# Nanobody variants against a Lysobacter tetratricopeptide repeat protein

The target was a tetratricopeptide repeat protein from Lysobacter.

Target sequence: MTNYYLRQQLDSAIEEINSGSCSVAKGILEPLIRLLVPEAIYLYSTFSVADSESDADFEMRSVSLLNDAAMLGYAPAMYALGTHYESGDVIDRDMNRAEILFSSAAAQGHMRSKFRYGLILLDDQRENSRDKAKSLIREAAEGGVEDAADFLKELEQ

Starting nanobody (VHH), numbered sequentially along the chain: QVQLQESGGGLVQAGGSLRLSCTTSGLKINRYAMSWFRQAPGEEREFVGAINVRYGITDYADSVKGRFTISRDNAKNTFYLQMNSLKTEDTAVYYCAANRAAGILRPEQYRYWGQGTQVTVSS

Here is the predicted structure of the unmutated complex.
Amino acid sequence: MTNYYLRQQLDSAIEEINSGSCSVAKGILEPLIRLLVPEAIYLYSTFSVADSESDADFEMRSVSLLNDAAMLGYAPAMYALGTHYESGDVIDRDMNRAEILFSSAAAQGHMRSKFRYGLILLDDQRENSRDKAKSLIREAAEGGVEDAADFLKELEQ
Amino acid sequence: QVQLQESGGGLVQAGGSLRLSCTTSGLKINRYAMSWFRQAPGEEREFVGAINVRYGITDYADSVKGRFTISRDNAKNTFYLQMNSLKTEDTAVYYCAANRAAGILRPEQYRYWGQGTQVTVSS
Repeated sequence: MTNYYLRQQLDSAIEEINSGSCSVAKGILEPLIRLLVPEAIYLYSTFSVADSESDADFEMRSVSLLNDAAMLGYAPAMYALGTHYESGDVIDRDMNRAEILFSSAAAQGHMRSKFRYGLILLDDQRENSRDKAKSLIREAAEGGVEDAADFLKELEQ
Repeated sequence: QVQLQESGGGLVQAGGSLRLSCTTSGLKINRYAMSWFRQAPGEEREFVGAINVRYGITDYADSVKGRFTISRDNAKNTFYLQMNSLKTEDTAVYYCAANRAAGILRPEQYRYWGQGTQVTVSS
């Protein structure tokens, strides 16, 4: 499967997800998931086909798929899994794992992860962490994360 | 039991502003795609805008971009729509909705809905 054909299949699945054709999107993604394509695994974590599973089963499947895609190095999945560990609503809260996931995604240039990682570091009392946190939040703001820009304004007051 | 309740609708002159609130109970708004839809008489429900914090998604309909802003207050479990520079074509019943999945654009993707609040923009 060529990179061009793979991109076409992923784009088609995204279009079907956005239009609400979740059964069609699943059909496109299943062969890509079997090939361990990280974006396909991530995309399937984001929706459920109507009446195919309970909300609780969907949440656990979603976390499992996010873990798989994150282990393959896919930054959007690292971010989403990090928010699960940060909230603790579905899986037990674990800020150490959230920090690792956000810092790994941030290292790949994921802007919202830079903001989340920066906020974690600000809550840390280590001296070096504060300067790094400000740099990360500034980068996220420059990258278009409005929450980060707003946060910087409050810090400079 | 999940409940969504809109408030803040009313009559406003064109060019004016309103802020709609969606108070929620039985769900945490940071776990859901939260959206605003609107419906004018005789028309289908139209996507206005949504946020899904879990996936870092924020989007607005082209017709409202630059005029409407979504925000939230997690402590109050409340979801907002700030509407500026209102036009007569913004007249509709506005609904808040919630979906666990990341899909945001289609009403069929949303499991939980409020009762709606009327916004009327007069010339």

Every structure and every effect on binding described here came from computation, and none was measured experimentally.

## 1. Asn30Leu, Ala101Gly, Tyr112Thr

The first variant changed Asn30 in the binder's CDR1 and Ala101 and Tyr112 in CDR3. Their contacts were unknown, because the starting nanobody could not be placed reliably on the target.

Predicted affinity was far higher, and this became the working design. Leu30 grazed target Ser87, Gly101 brushed target Thr46 and Phe47, and Thr112 made no lasting contact. Such light contacts did not explain the gain.

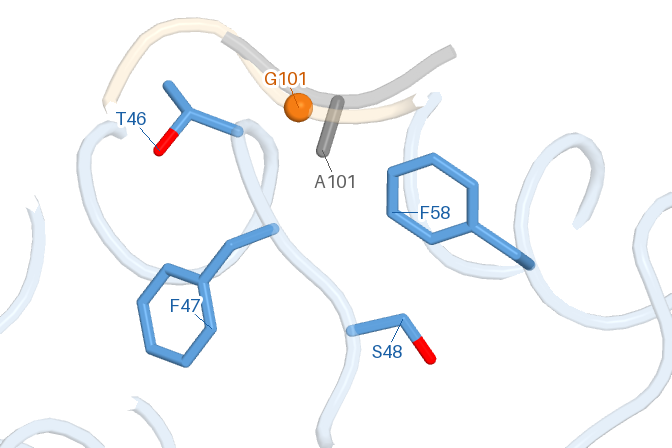
Ala101Gly, with the old side chain gray, the new residue orange, and target Thr46, Phe47, Ser48 and Phe58 blue. Here and below, any dashes link polar atoms that lie close in one sampled model; only those that persist from model to model count as bonds in the text.

## 2. Gly101Pro, Ala102Pro, Leu105Ile

In CDR3, Ala102 rested against target Thr46, and their backbones shared a hydrogen bond. Gly101 lightly touched target Thr46 and Phe47, as Leu105 did target Asn18.

The variant ranked far lower and had no credible binding pose. Proline lacks an amide hydrogen and restricts the backbone, so consecutive prolines may have disrupted the pairing with Thr46.

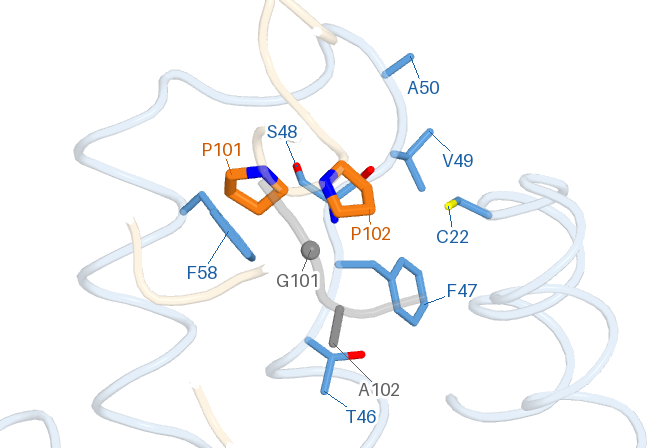
Ala102Pro and Gly101Pro laid onto the earlier pose, near target Thr46, Phe47 and Phe58.

## 3. Val53Gln, Gly56Ile, Gly101Val

In CDR2, Val53 grazed target Tyr79, and the Gly56 backbone hydrogen-bonded to target Arg112. Gly101 lay beside target Thr46 and Phe47.

The predicted effect was strongly negative, and no reliable complex emerged. Replacing two glycines with branched residues may have restricted the shapes available to the loops.

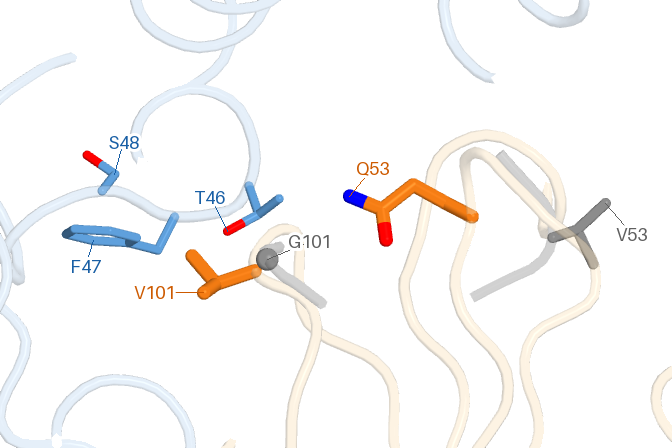
Gly101Val and Val53Gln laid onto the earlier pose, with target Thr46, Phe47 and Ser48.

## 4. Val53Glu, Gly101Glu, Gly103Ala

Val53 and Gly101 had only marginal contacts, while Gly103 in CDR3 formed a backbone-to-backbone hydrogen bond with target Asn18.

This variant outperformed the working design in silico and replaced it. Glu53 made a salt bridge with target Arg116 and a backbone hydrogen bond to target Tyr79. Glu101 leaned on target Phe47, and Ala103 skimmed target Ile17 and Asn18. Together, these gains apparently outweighed losses that included binder Tyr55's contact with target Leu66, but no single change could be credited.

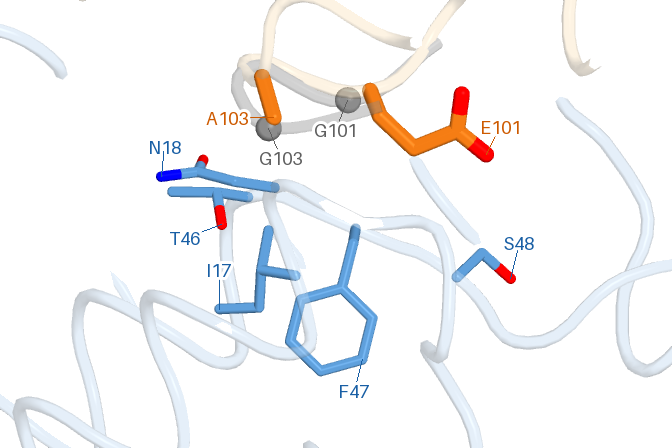
Gly101Glu and Gly103Ala with target Ile17, Asn18, Thr46 and Phe47.

## 5. Leu30His, Tyr55Arg, Arg100Gly

Leu30 grazed target Asp89. Tyr55 in CDR2 nestled against target Tyr42, Thr46 and Ala80, hydrogen-bonding to Ser62 and the Ser45 backbone. Arg100 in CDR3 engaged target Ser48, Asp55 and Phe58.

The combination was computed to be highly unfavorable and yielded no convincing pose. Removing two well-connected side chains together was the likely cause.

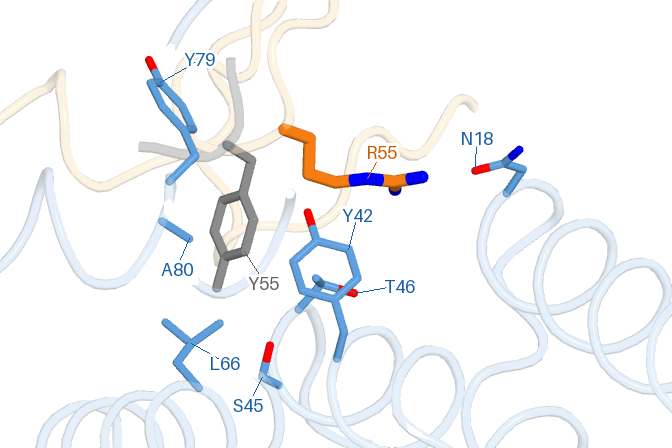
Tyr55Arg with target Tyr42, Ser45, Thr46 and Ala80.

## 6. Arg31Thr

Arg31 in CDR1 lay against target Asp89 and formed a salt bridge with it.

With threonine, predicted affinity was lower. Thr31 still touched Asp89 and hydrogen-bonded to it, suggesting that a neutral hydroxyl only partly replaced the positive charge. Contacts also changed elsewhere, including the loss of binder Arg100's packing against target Phe58.

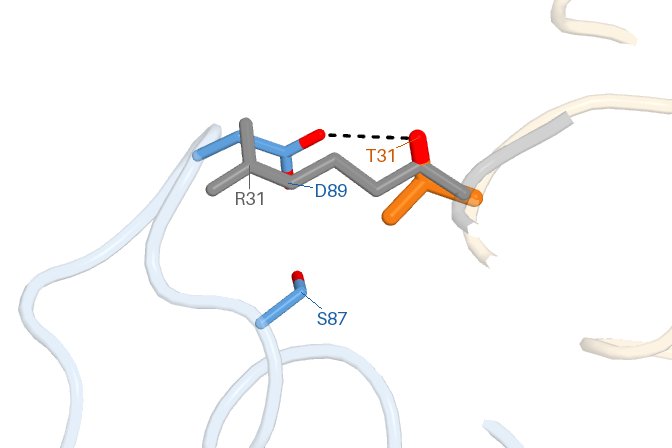
Arg31Thr near target Ser87 and Asp89, with the old binder laid onto the new pose.

## 7. Tyr55Asp

This change concerned only Tyr55, which packed among target Tyr42, Thr46 and Ala80 and hydrogen-bonded to Ser45 and Ser62.

The variant ranked far lower, with no dependable placement. Aspartate was probably too short to fill the site, and its charge would be costly to bury.

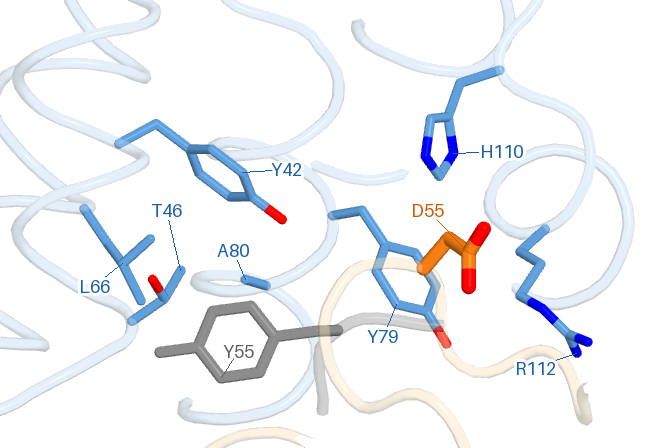
Tyr55Asp laid onto the earlier pose, among target Tyr42, Thr46, Leu66 and Ala80.

## 8. Tyr55Trp

The same tyrosine, with its mix of packing and hydrogen bonds, was exchanged for a larger aromatic residue.

Tryptophan underperformed by a wide margin in silico. It kept the packing against target Tyr42, Thr46 and Ala80 and reached Leu66, but lost the hydrogen bonds to Ser45 and Ser62. The site therefore seemed to reward tyrosine's hydroxyl and fit more than aromatic bulk.

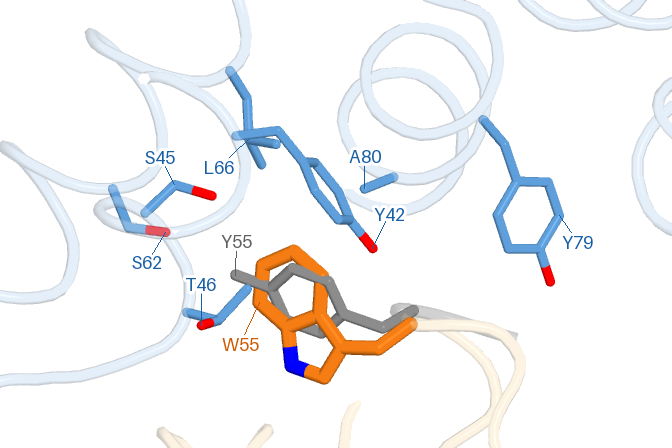
Tyr55Trp with target Tyr42, Ser45, Thr46, Ser62 and Leu66.

## 9. Arg100His

Arg100 formed a salt bridge with target Asp55, hydrogen-bonded to Ser48 and rested on Phe58.

The predicted effect was large and negative. His100 held no steady contact, the binder shifted, and its Ala102 lost hold of target Thr46. Shorter and mostly neutral, histidine probably could not replace an arginine that helped position CDR3.

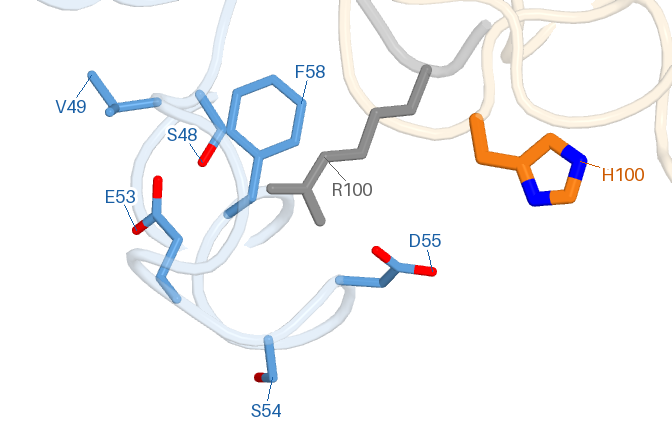
Arg100His with target Ser48, Asp55 and Phe58.

## 10. Tyr55Arg

One change from variant 5 was now made alone, replacing the tyrosine that linked target Ser45 and Ser62 and packed nearby.

Predicted affinity was much lower. Arg55 retained only the packing against target Thr46, and binder Ala102 lost its backbone hydrogen bond. A flexible, charged chain apparently could not reproduce a flat ring with a precisely placed hydroxyl.

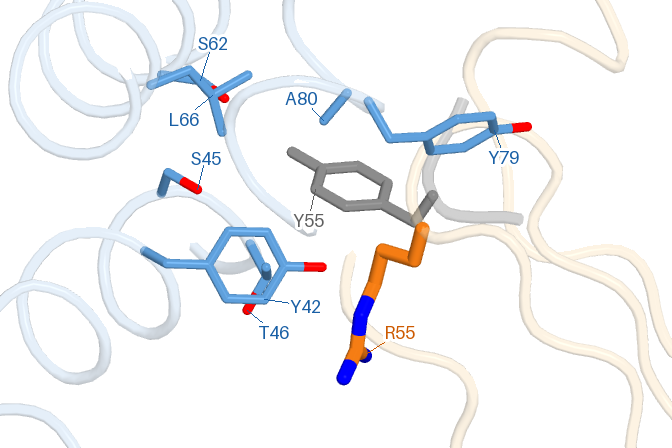
Tyr55Arg with target Tyr42, Ser45, Thr46 and Ser62.

## 11. Arg31Pro, Arg100Thr, Ile104Met

Arg31 and Arg100 paired with target Asp89 and Asp55, respectively, while Ile104 in CDR3 just reached target Asn18.

These changes were computed to be very unfavorable, leaving the pose unresolved. Losing both salt bridges was a plausible reason, since replacing either arginine alone had already been costly.

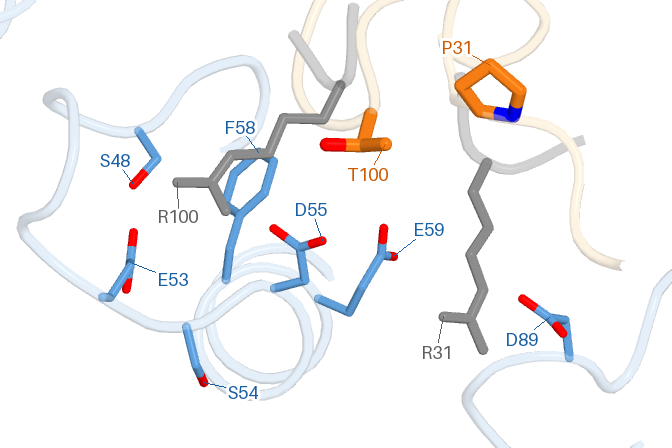
Arg100Thr and Arg31Pro laid onto the earlier pose, with target Asp55, Phe58 and Asp89.

## 12. Leu30Ser, Glu101Pro, Ala102Ser

Leu30 brushed target Asp89, Glu101 rested on target Phe47, and Ala102 paired its backbone with target Thr46.

The variant ranked far below the working design. In a shifted pose, Ser102 touched target Phe58 and hydrogen-bonded to Glu59, Ser62 and His84, while binder Ser30 and Pro101 made little or no contact. The new bonds apparently did not repay the loss of the Thr46 pairing and of the salt bridges from binder Arg31 and Glu53.

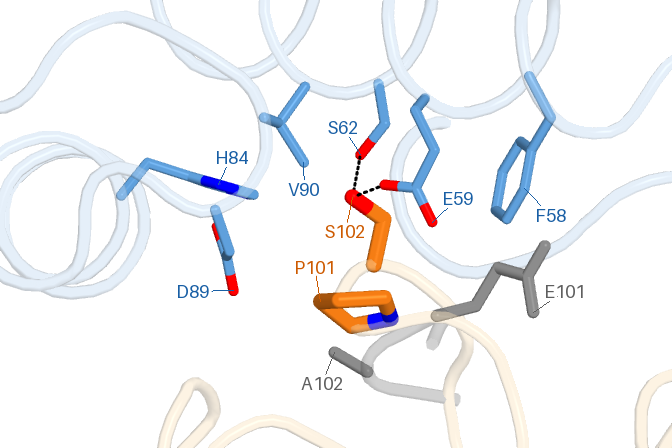
Ala102Ser and Glu101Pro near target Phe58, Glu59, Ser62 and His84, with the old binder laid onto the new pose.

## 13. Tyr55Val, Arg100Thr, Ala102Gln

Tyr55 and Ala102 both pressed against target Thr46, and Arg100 bridged to target Asp55.

This set underperformed severely in silico and could not be placed with confidence. Valine and threonine probably lacked the reach and chemistry of the residues they replaced, and glutamine's share remained unknown.

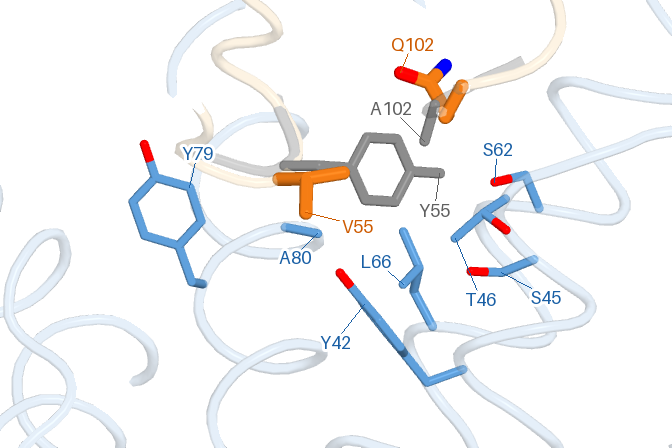
Tyr55Val and Ala102Gln laid onto the earlier pose, with target Tyr42, Thr46 and Ser62.

## 14. Arg54His, Ala102Pro, Leu105Tyr

Arg54 in CDR2 formed a salt bridge with target Asp89, lay against His84 and hydrogen-bonded through its backbone to Thr83. Binder Ala102 paired with target Thr46, and Leu105 skimmed target Ile17 and Gly20.

Predicted affinity was far lower, with no trustworthy pose. Histidine may have weakened the charge pairing while proline disturbed the backbone bond.

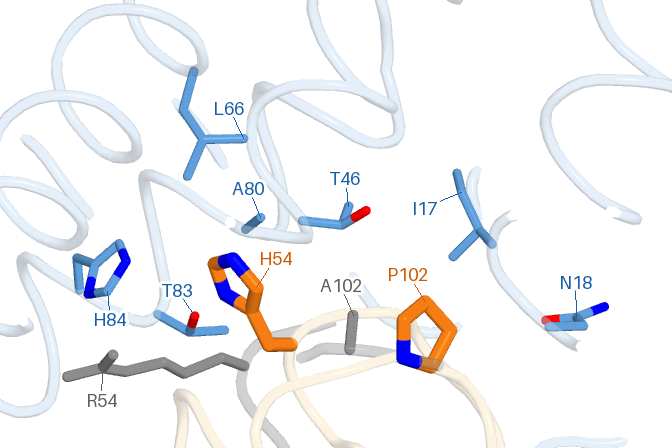
Arg54His and Ala102Pro with target Thr46, Thr83 and His84.

## 15. Glu53Val, Arg54Leu, Glu101Pro

Glu53 and Arg54 made salt bridges with target Arg116 and Asp89, respectively, and Glu101 touched target Phe47.

The predicted effect was sharply negative, and no clear binding mode remained. Nonpolar residues cannot form those bridges, and proline may also have distorted CDR3.

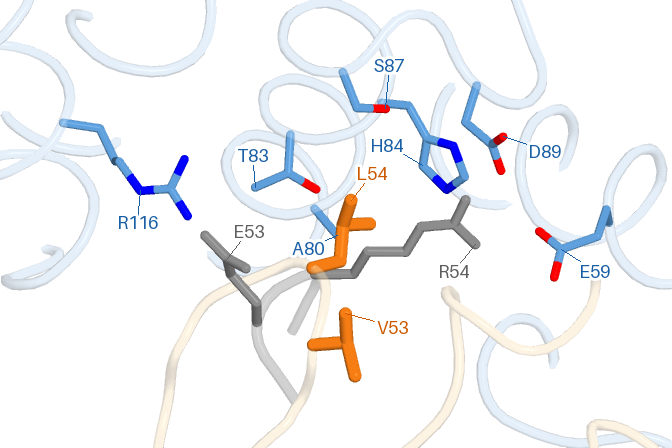
Arg54Leu and Glu53Val laid onto the earlier pose, with target His84, Asp89 and Arg116.

## 16. Glu101Gly

This change returned position 101 to glycine, removing the side chain that rested on target Phe47.

The variant ranked higher and became the working design. Gly101 only brushed target Thr46 and Phe58. Binder Arg31 gained packing against target Glu59, while binder Glu53 lost its salt bridge and sat near the like-charged target Asp147. These contacts did not readily explain the gain. Glycine may have relaxed the loop or eased repulsion from an acidic surface, and variant 4 had probably improved despite its Glu101.

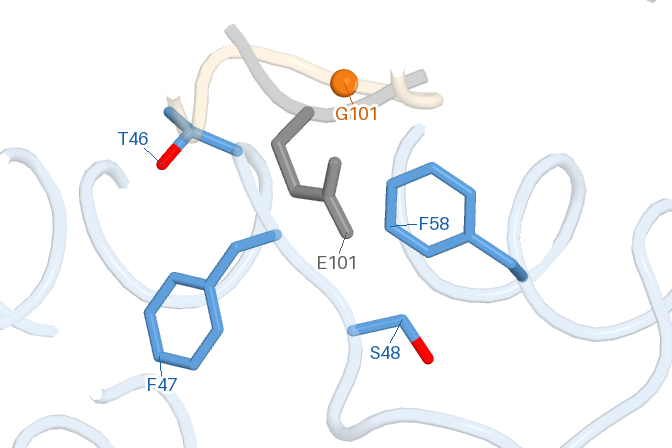
Glu101Gly with target Thr46, Phe47, Ser48 and Phe58.

## 17. Lys28Leu, Tyr55Gly, Gly56Ser

Lys28 in CDR1 grazed target Asp89, and Gly56 grazed target Arg112. Tyr55 had its earlier contacts plus a backbone hydrogen bond to target Tyr42.

The variant was computed to be strongly unfavorable and gave no reliable pose. Deleting the tyrosine side chain was the likeliest cause, given the single changes at that position.

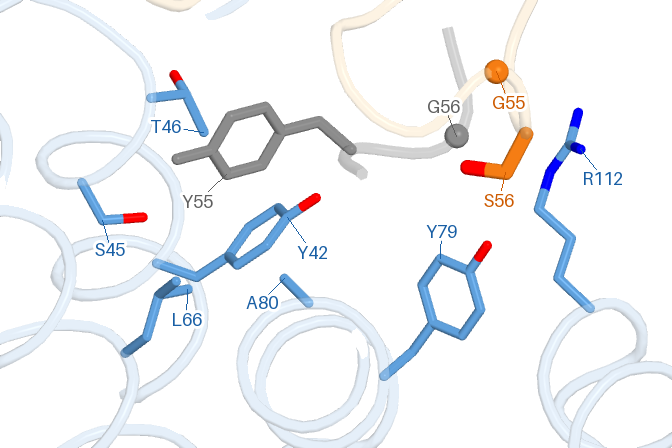
Tyr55Gly and Gly56Ser laid onto the earlier pose, with target Tyr42, Thr46 and Arg112.

## 18. Arg54Phe, Gly56Ser, Ala102Gly

Arg54 now packed against target Ala80 and His84, hydrogen-bonded to Thr83 and Ser87, and paired with Asp89. Binder Gly56 lay by target Arg112, and Ala102 held target Thr46.

This combination ranked much lower, and its placement was uncertain. Phenylalanine probably could not sustain arginine's polar network, though the other changes may have contributed.

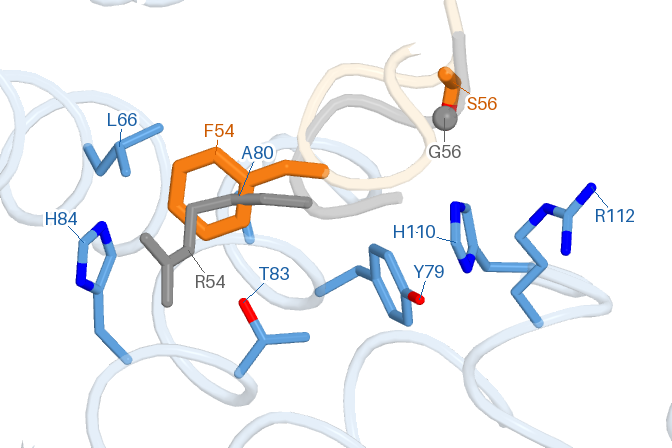
Arg54Phe and Gly56Ser with target Ala80, Thr83, His84 and Arg112.

## What the predictions favored

Variant 16 was the best design overall, carrying Asn30Leu, Val53Glu, Ala101Gly, Gly103Ala and Tyr112Thr. It ranked far higher than the start, and its interface was predicted with moderate confidence.

Final sequence: QVQLQESGGGLVQAGGSLRLSCTTSGLKILRYAMSWFRQAPGEEREFVGAINERYGITDYADSVKGRFTISRDNAKNTFYLQMNSLKTEDTAVYYCAANRGAAILRPEQYRTWGQGTQVTVSS

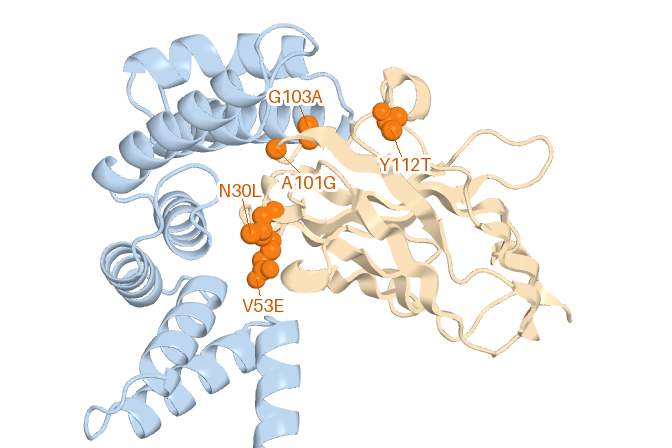
The final complex, with the target pale blue, the binder pale orange and side chains that differ from the start as orange spheres.

The predictions favored tyrosine at binder position 55, combining packing against target Tyr42, Thr46 and Ala80 with hydrogen bonds to Ser45 and Ser62. They also favored long, positive side chains facing the target's aspartates: Arg100 at Asp55, and Arg31 and Arg54 at Asp89. Evidence for Arg54 was less direct, because it was never changed alone.

In CDR3, glycine was preferred to glutamate at 101, and the best design kept a small alanine at 102, its backbone paired with target Thr46. Binder Ile104, Arg106 and Gln109 added hydrogen bonds to the target backbone at Ser19 and Gly20, and binder Arg111 paired with target Asp51, though none was tested individually.

The predictions argued against replacing Tyr55, even with tryptophan, and against removing the arginines at 31, 54 or 100. Every variant with proline at 101 or 102 also ranked far lower, although each carried other changes.